# Designing a nanobody against a Holdemania phage holin

How does a binder grip a surface where charged and greasy side chains lie side by side? This site on a phage holin from Holdemania mixes helical aspartates, glutamates and lysines with leucines, beside a largely nonpolar loop. Covering the leucines risks taking water away from nearby charges, which then need new partners.

Target sequence: MLEFISTHIMEFGWTCIVGILAMLYKTIQKNFKKVLADNQNMKFGVQAVLHDRLIQKCTYIIQRGHVTTDDLDELEELNKPYKALGGNGTVKTALEKVKQLPLK

Starting nanobody sequence: QVQLQESGGGLVQAGDSLRLSCAASGRSLGYYAVGWFRQAPGKEREFVAGISLSGRRTHYADFVKGRFTISRDNVKNTVYLQMNSLKPEDTAVYYCAAMKWSGDYDIEDDYDYWGQGTQVTVSS

Structure prediction before any mutation:
């Protein structure tokens, strides 16, 4: 009986290691799925905020009738992440109109 | 739509200073971010420095940090590269370039307009 347990200690050790690795894998996979879902929600939220901010800023500048280099820098800083997140053509059209305004 | 012309290159001694100018015509440089690149003989063109449309943000390659200063004067429609403490390895043709919409300052494909270049030679 003692000899049998001694002979199988390596099997028990290996089974425990495999079990621990399986638990770690499941935990990592669960956390990874949650991170992906949170990332998608943040992407859509940030994209919506950037869209509204970009449209508001372009509309103001167009109504003002001229653009400054500071305005263009600020628009570019907002537009770069907006495009990377899959931004739409409505913002692109507004930005092109802003660049046609006189520079002050 | 915008044409760029570099000037101010020449032969200088190691440790000297030199100021390059990139003058624009056809349209105001205020609509563009501007970068400087350089190409030594037998080497690929590499990024040196870049400046935002307002001039408030600047970017430098690691090898030039602390020695070169990029600036712009939109009234004169010109961008400058002040090069101090020049070394023989700074010998190259220097190009200015402008991009219509901001991209990565160190990616030459993001630049839409290029100048012809000015030769800078630093002797030991």
């Amino acid at each position: 009986m003692l000899e049998f347990i001694s002979t199988h200690i390596m099997e028990f050790g290996w089974t425990c290691i495999v079990g621990i690795l399986a638990m770690l894998y499941k935990t990592i996979q669960k956390n990874f799925k949650k991170v992906l879902a949170d990332n998608q929600n943040m992407k859509f939220g940030v994209q919506a905020v950037l869209h509204d901010r970009l449209i508001q800023k372009c509309t103001y500048i167009i109504q003002r009738g001229h653009v400054t280099t500071d305005d263009l820098d600020e628009l570019e800083e907002l537009n770069k992440p907006y495009k990377a997140l899959g931004g739409n053509g409505t913002v692109k059209t507004a930005l092109e109109k802003v660049k046609q305004l006189p520079l002050k | 739509q915008v044409q760029l012309q570099e000037s101010g290159g020449g032969l200088v001694q190691a440790g000297d200073s030199l100021r390059l100018s990139c003058a624009a015509s056809g349209r105001s440089l205020g609509y563009y971010a501007v970068g400087w690149f350089r190409q030594a003989p037998g080497k690929e063109r590499e990024f040196v420095a870049g400046i935002s449309l307002s001039g408030r943000r600047t970017h430098y390659a690691d090898f030039v940090k602390g020695r070169f200063t990029i600036s712009r004067d939109n009234v004169k429609n010109t961008v400058y590269l002040q090069m101090n403490s020049l070394k023989p390895e700074d010998t190259a043709v220097y190009y200015c370039a402008a991009m219509k919409w901001s991209g990565d300052y160190d990616i030459e494909d993001d630049y839409d307009y290029w100048g012809q270049g000015t030769q800078v030679t630093v002797s030991s």

All structures and outcomes here are a model's predictions, plausible but untested by experiment. Numbering runs sequentially along each chain and follows no antibody scheme. Each mutant is made from, and compared with, the working design, meaning the best nanobody so far.

1. What does Y31->P/R56->K do? In CDR1, Y31 lies against target L103 and hydrogen-bonds with target K99, L101 and L103; in CDR2, R56 forms a salt bridge with target D70. The pair is predicted to diminish binding. The mutant cannot be placed reliably, though proline's lack of an aromatic ring and hydroxyl may matter.

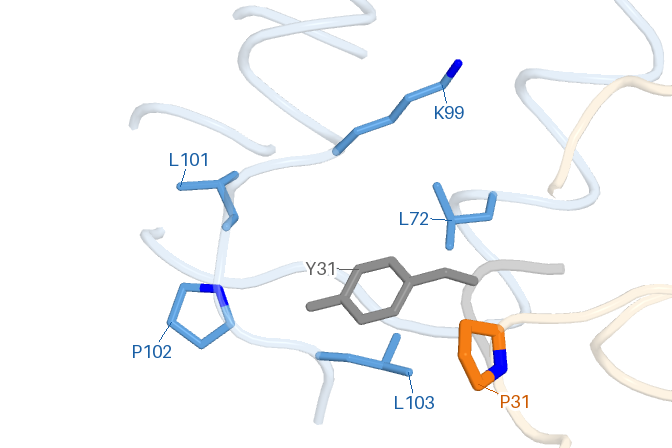
Y31->P near target K99, L101 and L103, with the old side chain gray, the new one orange and target residues blue. Each close-up shows one of several predicted models, with close polar atoms joined by dashes; only those that persist from model to model count as bonds in the text.

2. How does K100->S/W101->F fare in CDR3? The K100 backbone hydrogen-bonds to target K99, while W101 rests against target E76, L95 and K99. Predicted binding is improved, and this becomes the working design. S100 only grazes target K99, F101 keeps the L95 contact, and the binder's S102 backbone gains a hydrogen bond to target K83. Removing a positive charge near target lysines may help, as may the smaller ring.

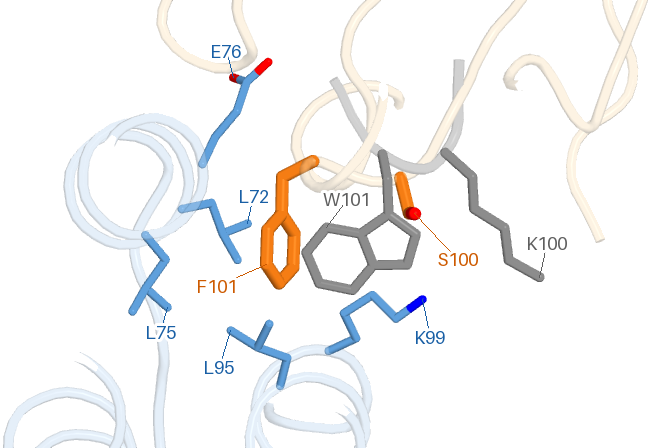
K100->S/W101->F near target E76, L95 and K99.

3. What follows from Y31->N/L53->V? Y31 touches target K99 and L103 and bonds to the target loop's backbone; L53 in CDR2 contacts target L72 and bonds through its backbone to D73. Predicted binding is greatly reduced. No dependable structure results, but both replacements are smaller and may leave leucines uncovered.

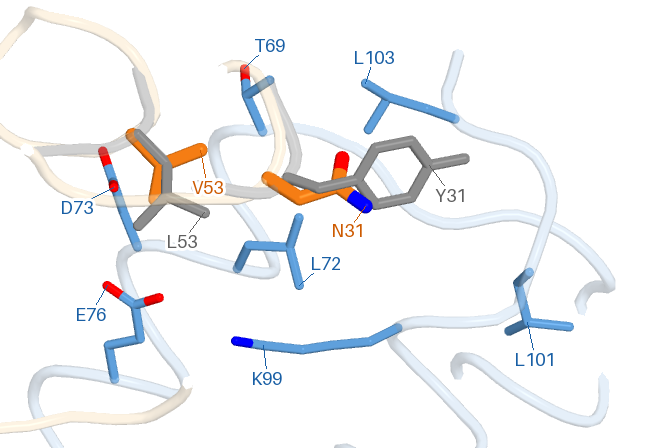
Y31->N/L53->V near target L72, D73 and L103.

4. What about G30->S/R56->G? G30 in CDR1 brushes target T69, L72 and L103, and R56 pairs with target D70. The combination is computed to be strongly unfavorable. Its geometry is uncertain; glycine cannot keep the salt bridge, but the added serine could also contribute.

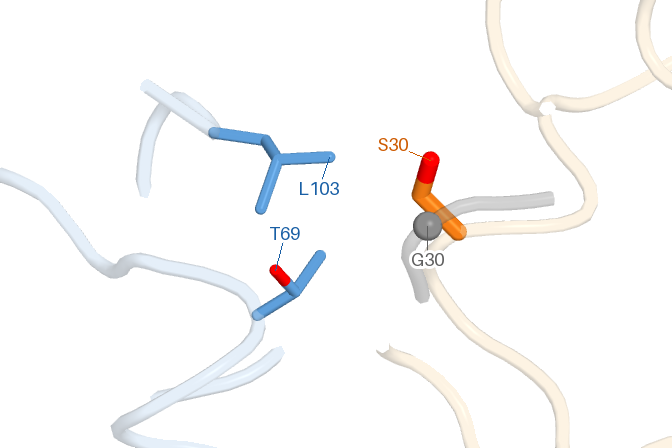
G30->S near target T69 and L103.

5. How does Y31->V/D104->T compare? Y31 holds the target loop at L101 and L103, whereas D104 in CDR3 now hardly reaches target K80. These changes are predicted to diminish binding sharply. The new contacts are unresolved, but tyrosine had more to lose, making its removal the likelier cause.

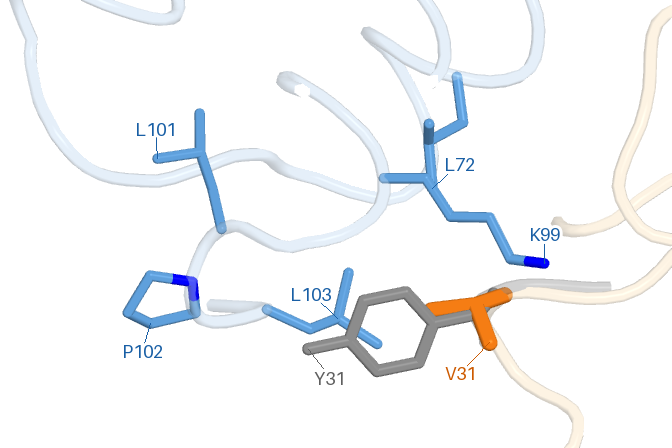
Y31->V near target K99, L101 and L103.

6. What happens with Y31->F/G55->E? The Y31 hydroxyl bonds to the backbone of target L101 and L103, and G55 in CDR2 skims target D73. Predicted binding is reduced, with no trustworthy arrangement of the complex. Losing the hydroxyl, or bringing an acid near D73, could account for it.

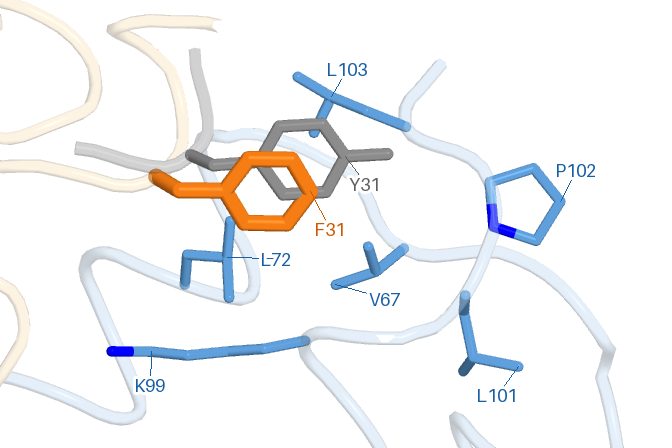
Y31->F near target L72, L101 and L103.

7. What is the effect of S28->F/S102->A? S28 in CDR1 lightly touches target L103, and the S102 backbone bonds to target K83. The mutant is computed to be highly unfavorable, and its placement is unclear. Alanine could keep a backbone bond, so the old contacts do not explain this.

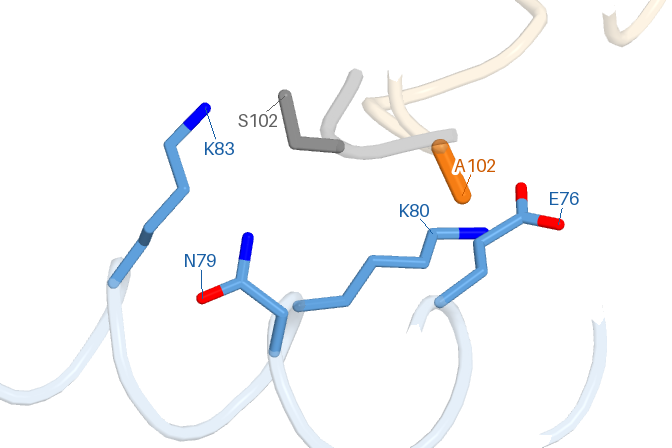
S102->A, laid onto the earlier design's pose, near target E76, N79 and K83.

8. What does G55->T do alone? G55 makes only glancing contact with target D73. The change is predicted to diminish binding, and no reliable binding mode emerges. Perhaps CDR2 needs a backbone shape that glycine adopts easily, which would also fit the glutamate mutant.

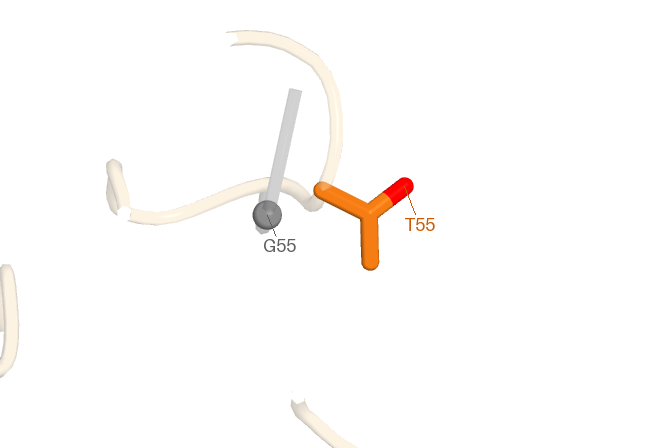
G55->T, with no target residue close enough to draw.

9. Where does S54->R/S100->D lead? S54 in CDR2 sits against target T69 and bonds to D73 through both backbone and side chain; S100 grazes target K99. Predicted binding is reduced. The new interface is uncertain, but arginine may be too large for serine's place, and the aspartate may share responsibility.

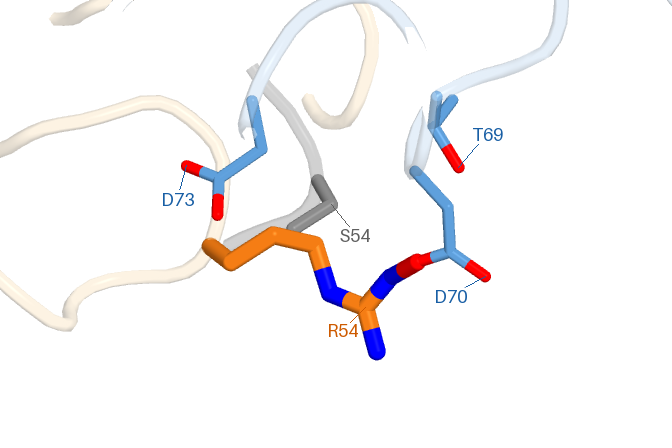
S54->R near target T69, D70 and D73.

10. And S54->R/R56->K? S54 engages target T69 and D73, beside the salt bridge from R56 to target D70. This pairing is computed to be very unfavorable and yields no credible docking. Positive charge alone seems insufficient for these acids; reach and hydrogen-bond geometry probably matter too.

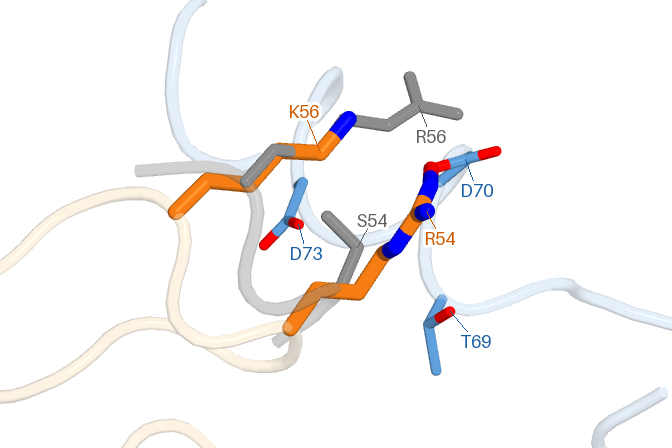
S54->R/R56->K near target T69, D70 and D73.

11. How does Y31->H/S100->N turn out? Y31 bonds to the backbone of target L101 and L103, while S100 scarcely meets target K99. Predicted binding is much reduced. The contacts cannot be read with confidence, but histidine may fall short of the loop that tyrosine reaches. Asparagine's share is unknown.

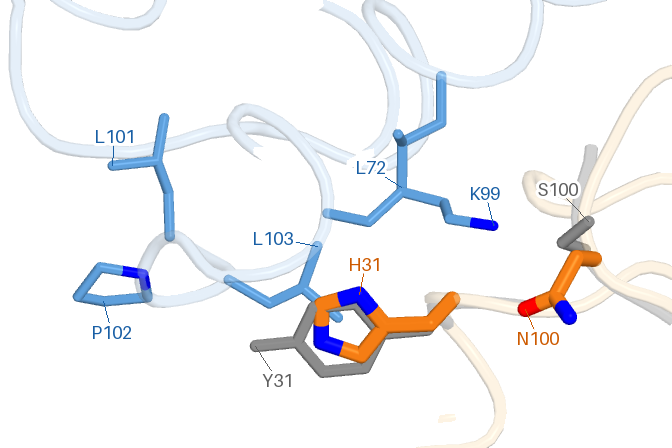
Y31->H/S100->N near target K99, L101 and L103.

12. What comes of S102->T? This CDR3 serine bonds to target K83 through its backbone. Predicted binding is essentially unchanged, and the working design keeps serine. T102 instead leans on target E76 and bonds to it through the backbone, apparently an even trade.

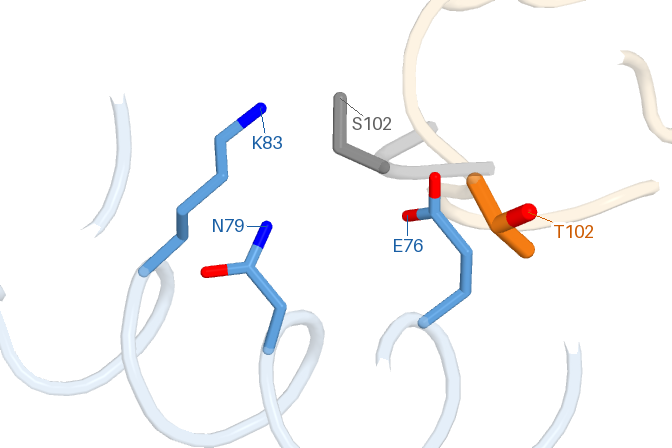
S102->T near target E76, N79 and K83.

13. What about S102->F? The contact at stake is again the backbone bond to target K83. This change is predicted to boost binding and joins the working design. F102 nestles against target L75, E76, N79 and L95. Its ring probably covers nonpolar surface that smaller side chains cannot reach.

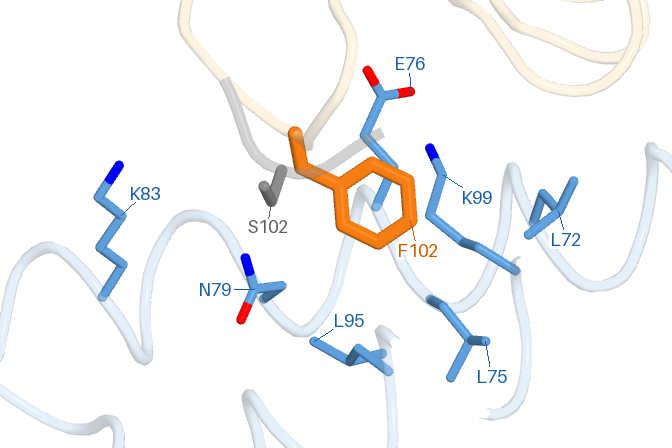
S102->F near target L75, E76, N79 and L95.

14. What does S52->Y/R57->I do in CDR2? S52 hydrogen-bonds to target D73, and R57 forms salt bridges with target D73, E76 and E77. Together the changes are predicted to diminish binding severely. No firm structure is available, but isoleucine cannot pair with acids, and tyrosine may crowd D73.

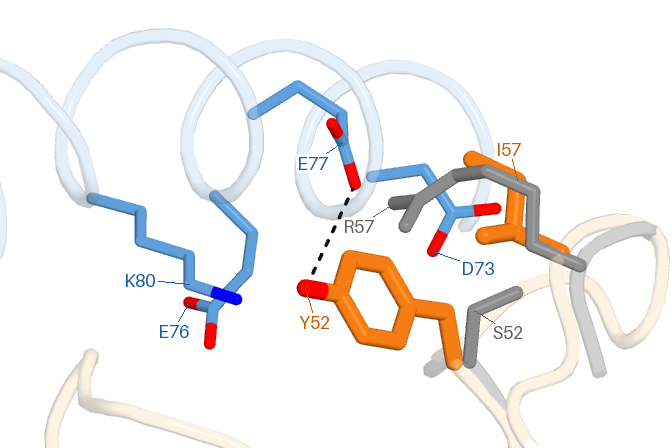
S52->Y/R57->I near target D73, E76 and E77.

15. How does Y105->L fare? Y105 in CDR3 both presses against target E76 and hydrogen-bonds to it. This single change is computed to be strongly unfavorable. Although the mutant's orientation is uncertain, leucine has no hydroxyl and probably deprives the glutamate of a polar partner.

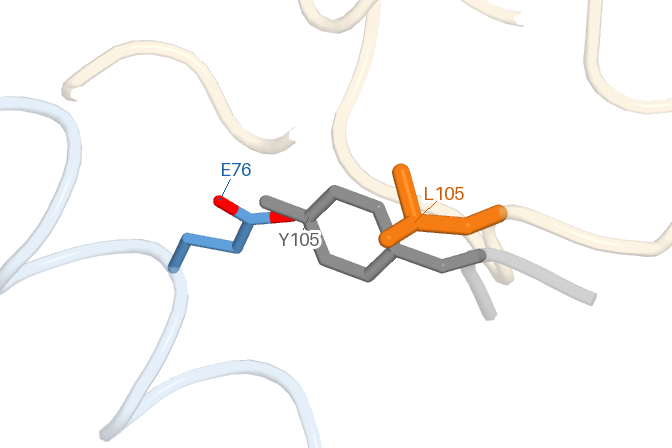
Y105->L near target E76.

16. What happens with S28->Y? S28 has only marginal contact with target L103. Predicted binding is greatly reduced, with no convincing complex to explain why. A bulky ring may not fit this part of CDR1, consistent with the earlier mutant carrying phenylalanine here.

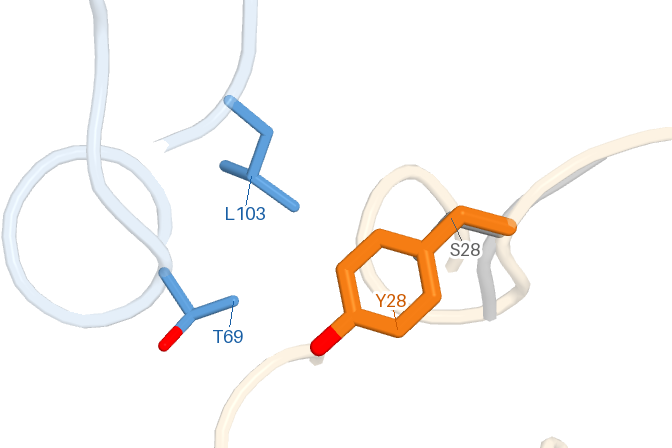
S28->Y near target T69 and L103.

17. What results from L53->F/M99->K? L53 contacts target L72 and E76 and bonds through its backbone to D73; M99 in CDR3 has no lasting target contact. The pair is computed to be favorable and is kept. F53 retains the bond and spreads across target T69, L72, D73 and E76, while binder K99 forms a salt bridge with E76. Binder F102 adds contact with target L72 and a backbone bond to N79, and binder S100 settles against target K99. Meanwhile, the binder's Y31 backbone lets go of target K99, and its R57 releases target E76 and the D73 backbone. Broader packing, the new charge pair, or both may outweigh those losses.

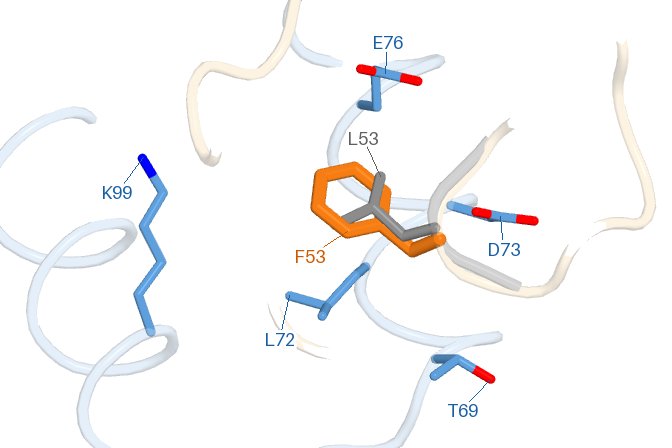
L53->F near target T69, L72, D73 and E76.

The best design overall carries L53->F/M99->K/K100->S/W101->F/S102->F. Its predicted binding is greatly improved over the start, and its interface is modelled with confidence.

Final sequence: QVQLQESGGGLVQAGDSLRLSCAASGRSLGYYAVGWFRQAPGKEREFVAGISFSGRRTHYADFVKGRFTISRDNVKNTVYLQMNSLKPEDTAVYYCAAKSFFGDYDIEDDYDYWGQGTQVTVSS

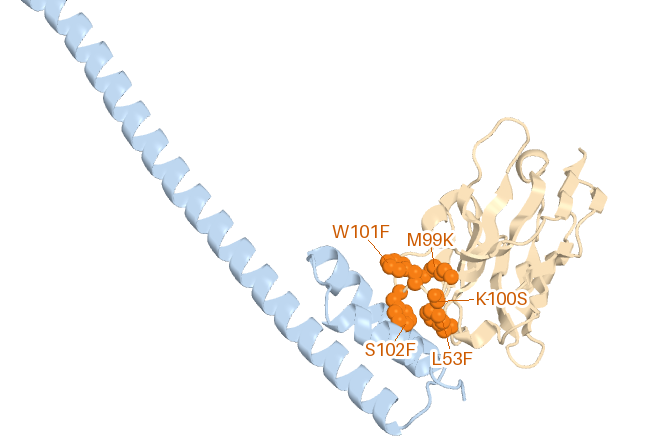
The whole final complex, with the target pale blue, the binder pale orange and side chains that differ from the start as orange spheres.

What does this target want from a binder? The predictions favor well-placed polar partners for its acids: binder S52 and S54 for target D73, R56 for D70, R57 for E77, and binder K99 and Y105 for E76. Of these, only Y105 is tested alone.

They also favor aromatic rings against its leucines. Binder F102 covers target L72, L75 and L95, and is the only gain traced to a single change. Binder F53 also lies over L72, while binder Y31 meets target L103 and bonds to the loop's backbone. Every mutant lacking Y31 has reduced predicted binding, though each carries another change too.

The predictions argue against bulky rings at binder position 28, replacing G55, putting arginine at position 54, and trading the acids' polar partners for nonpolar side chains.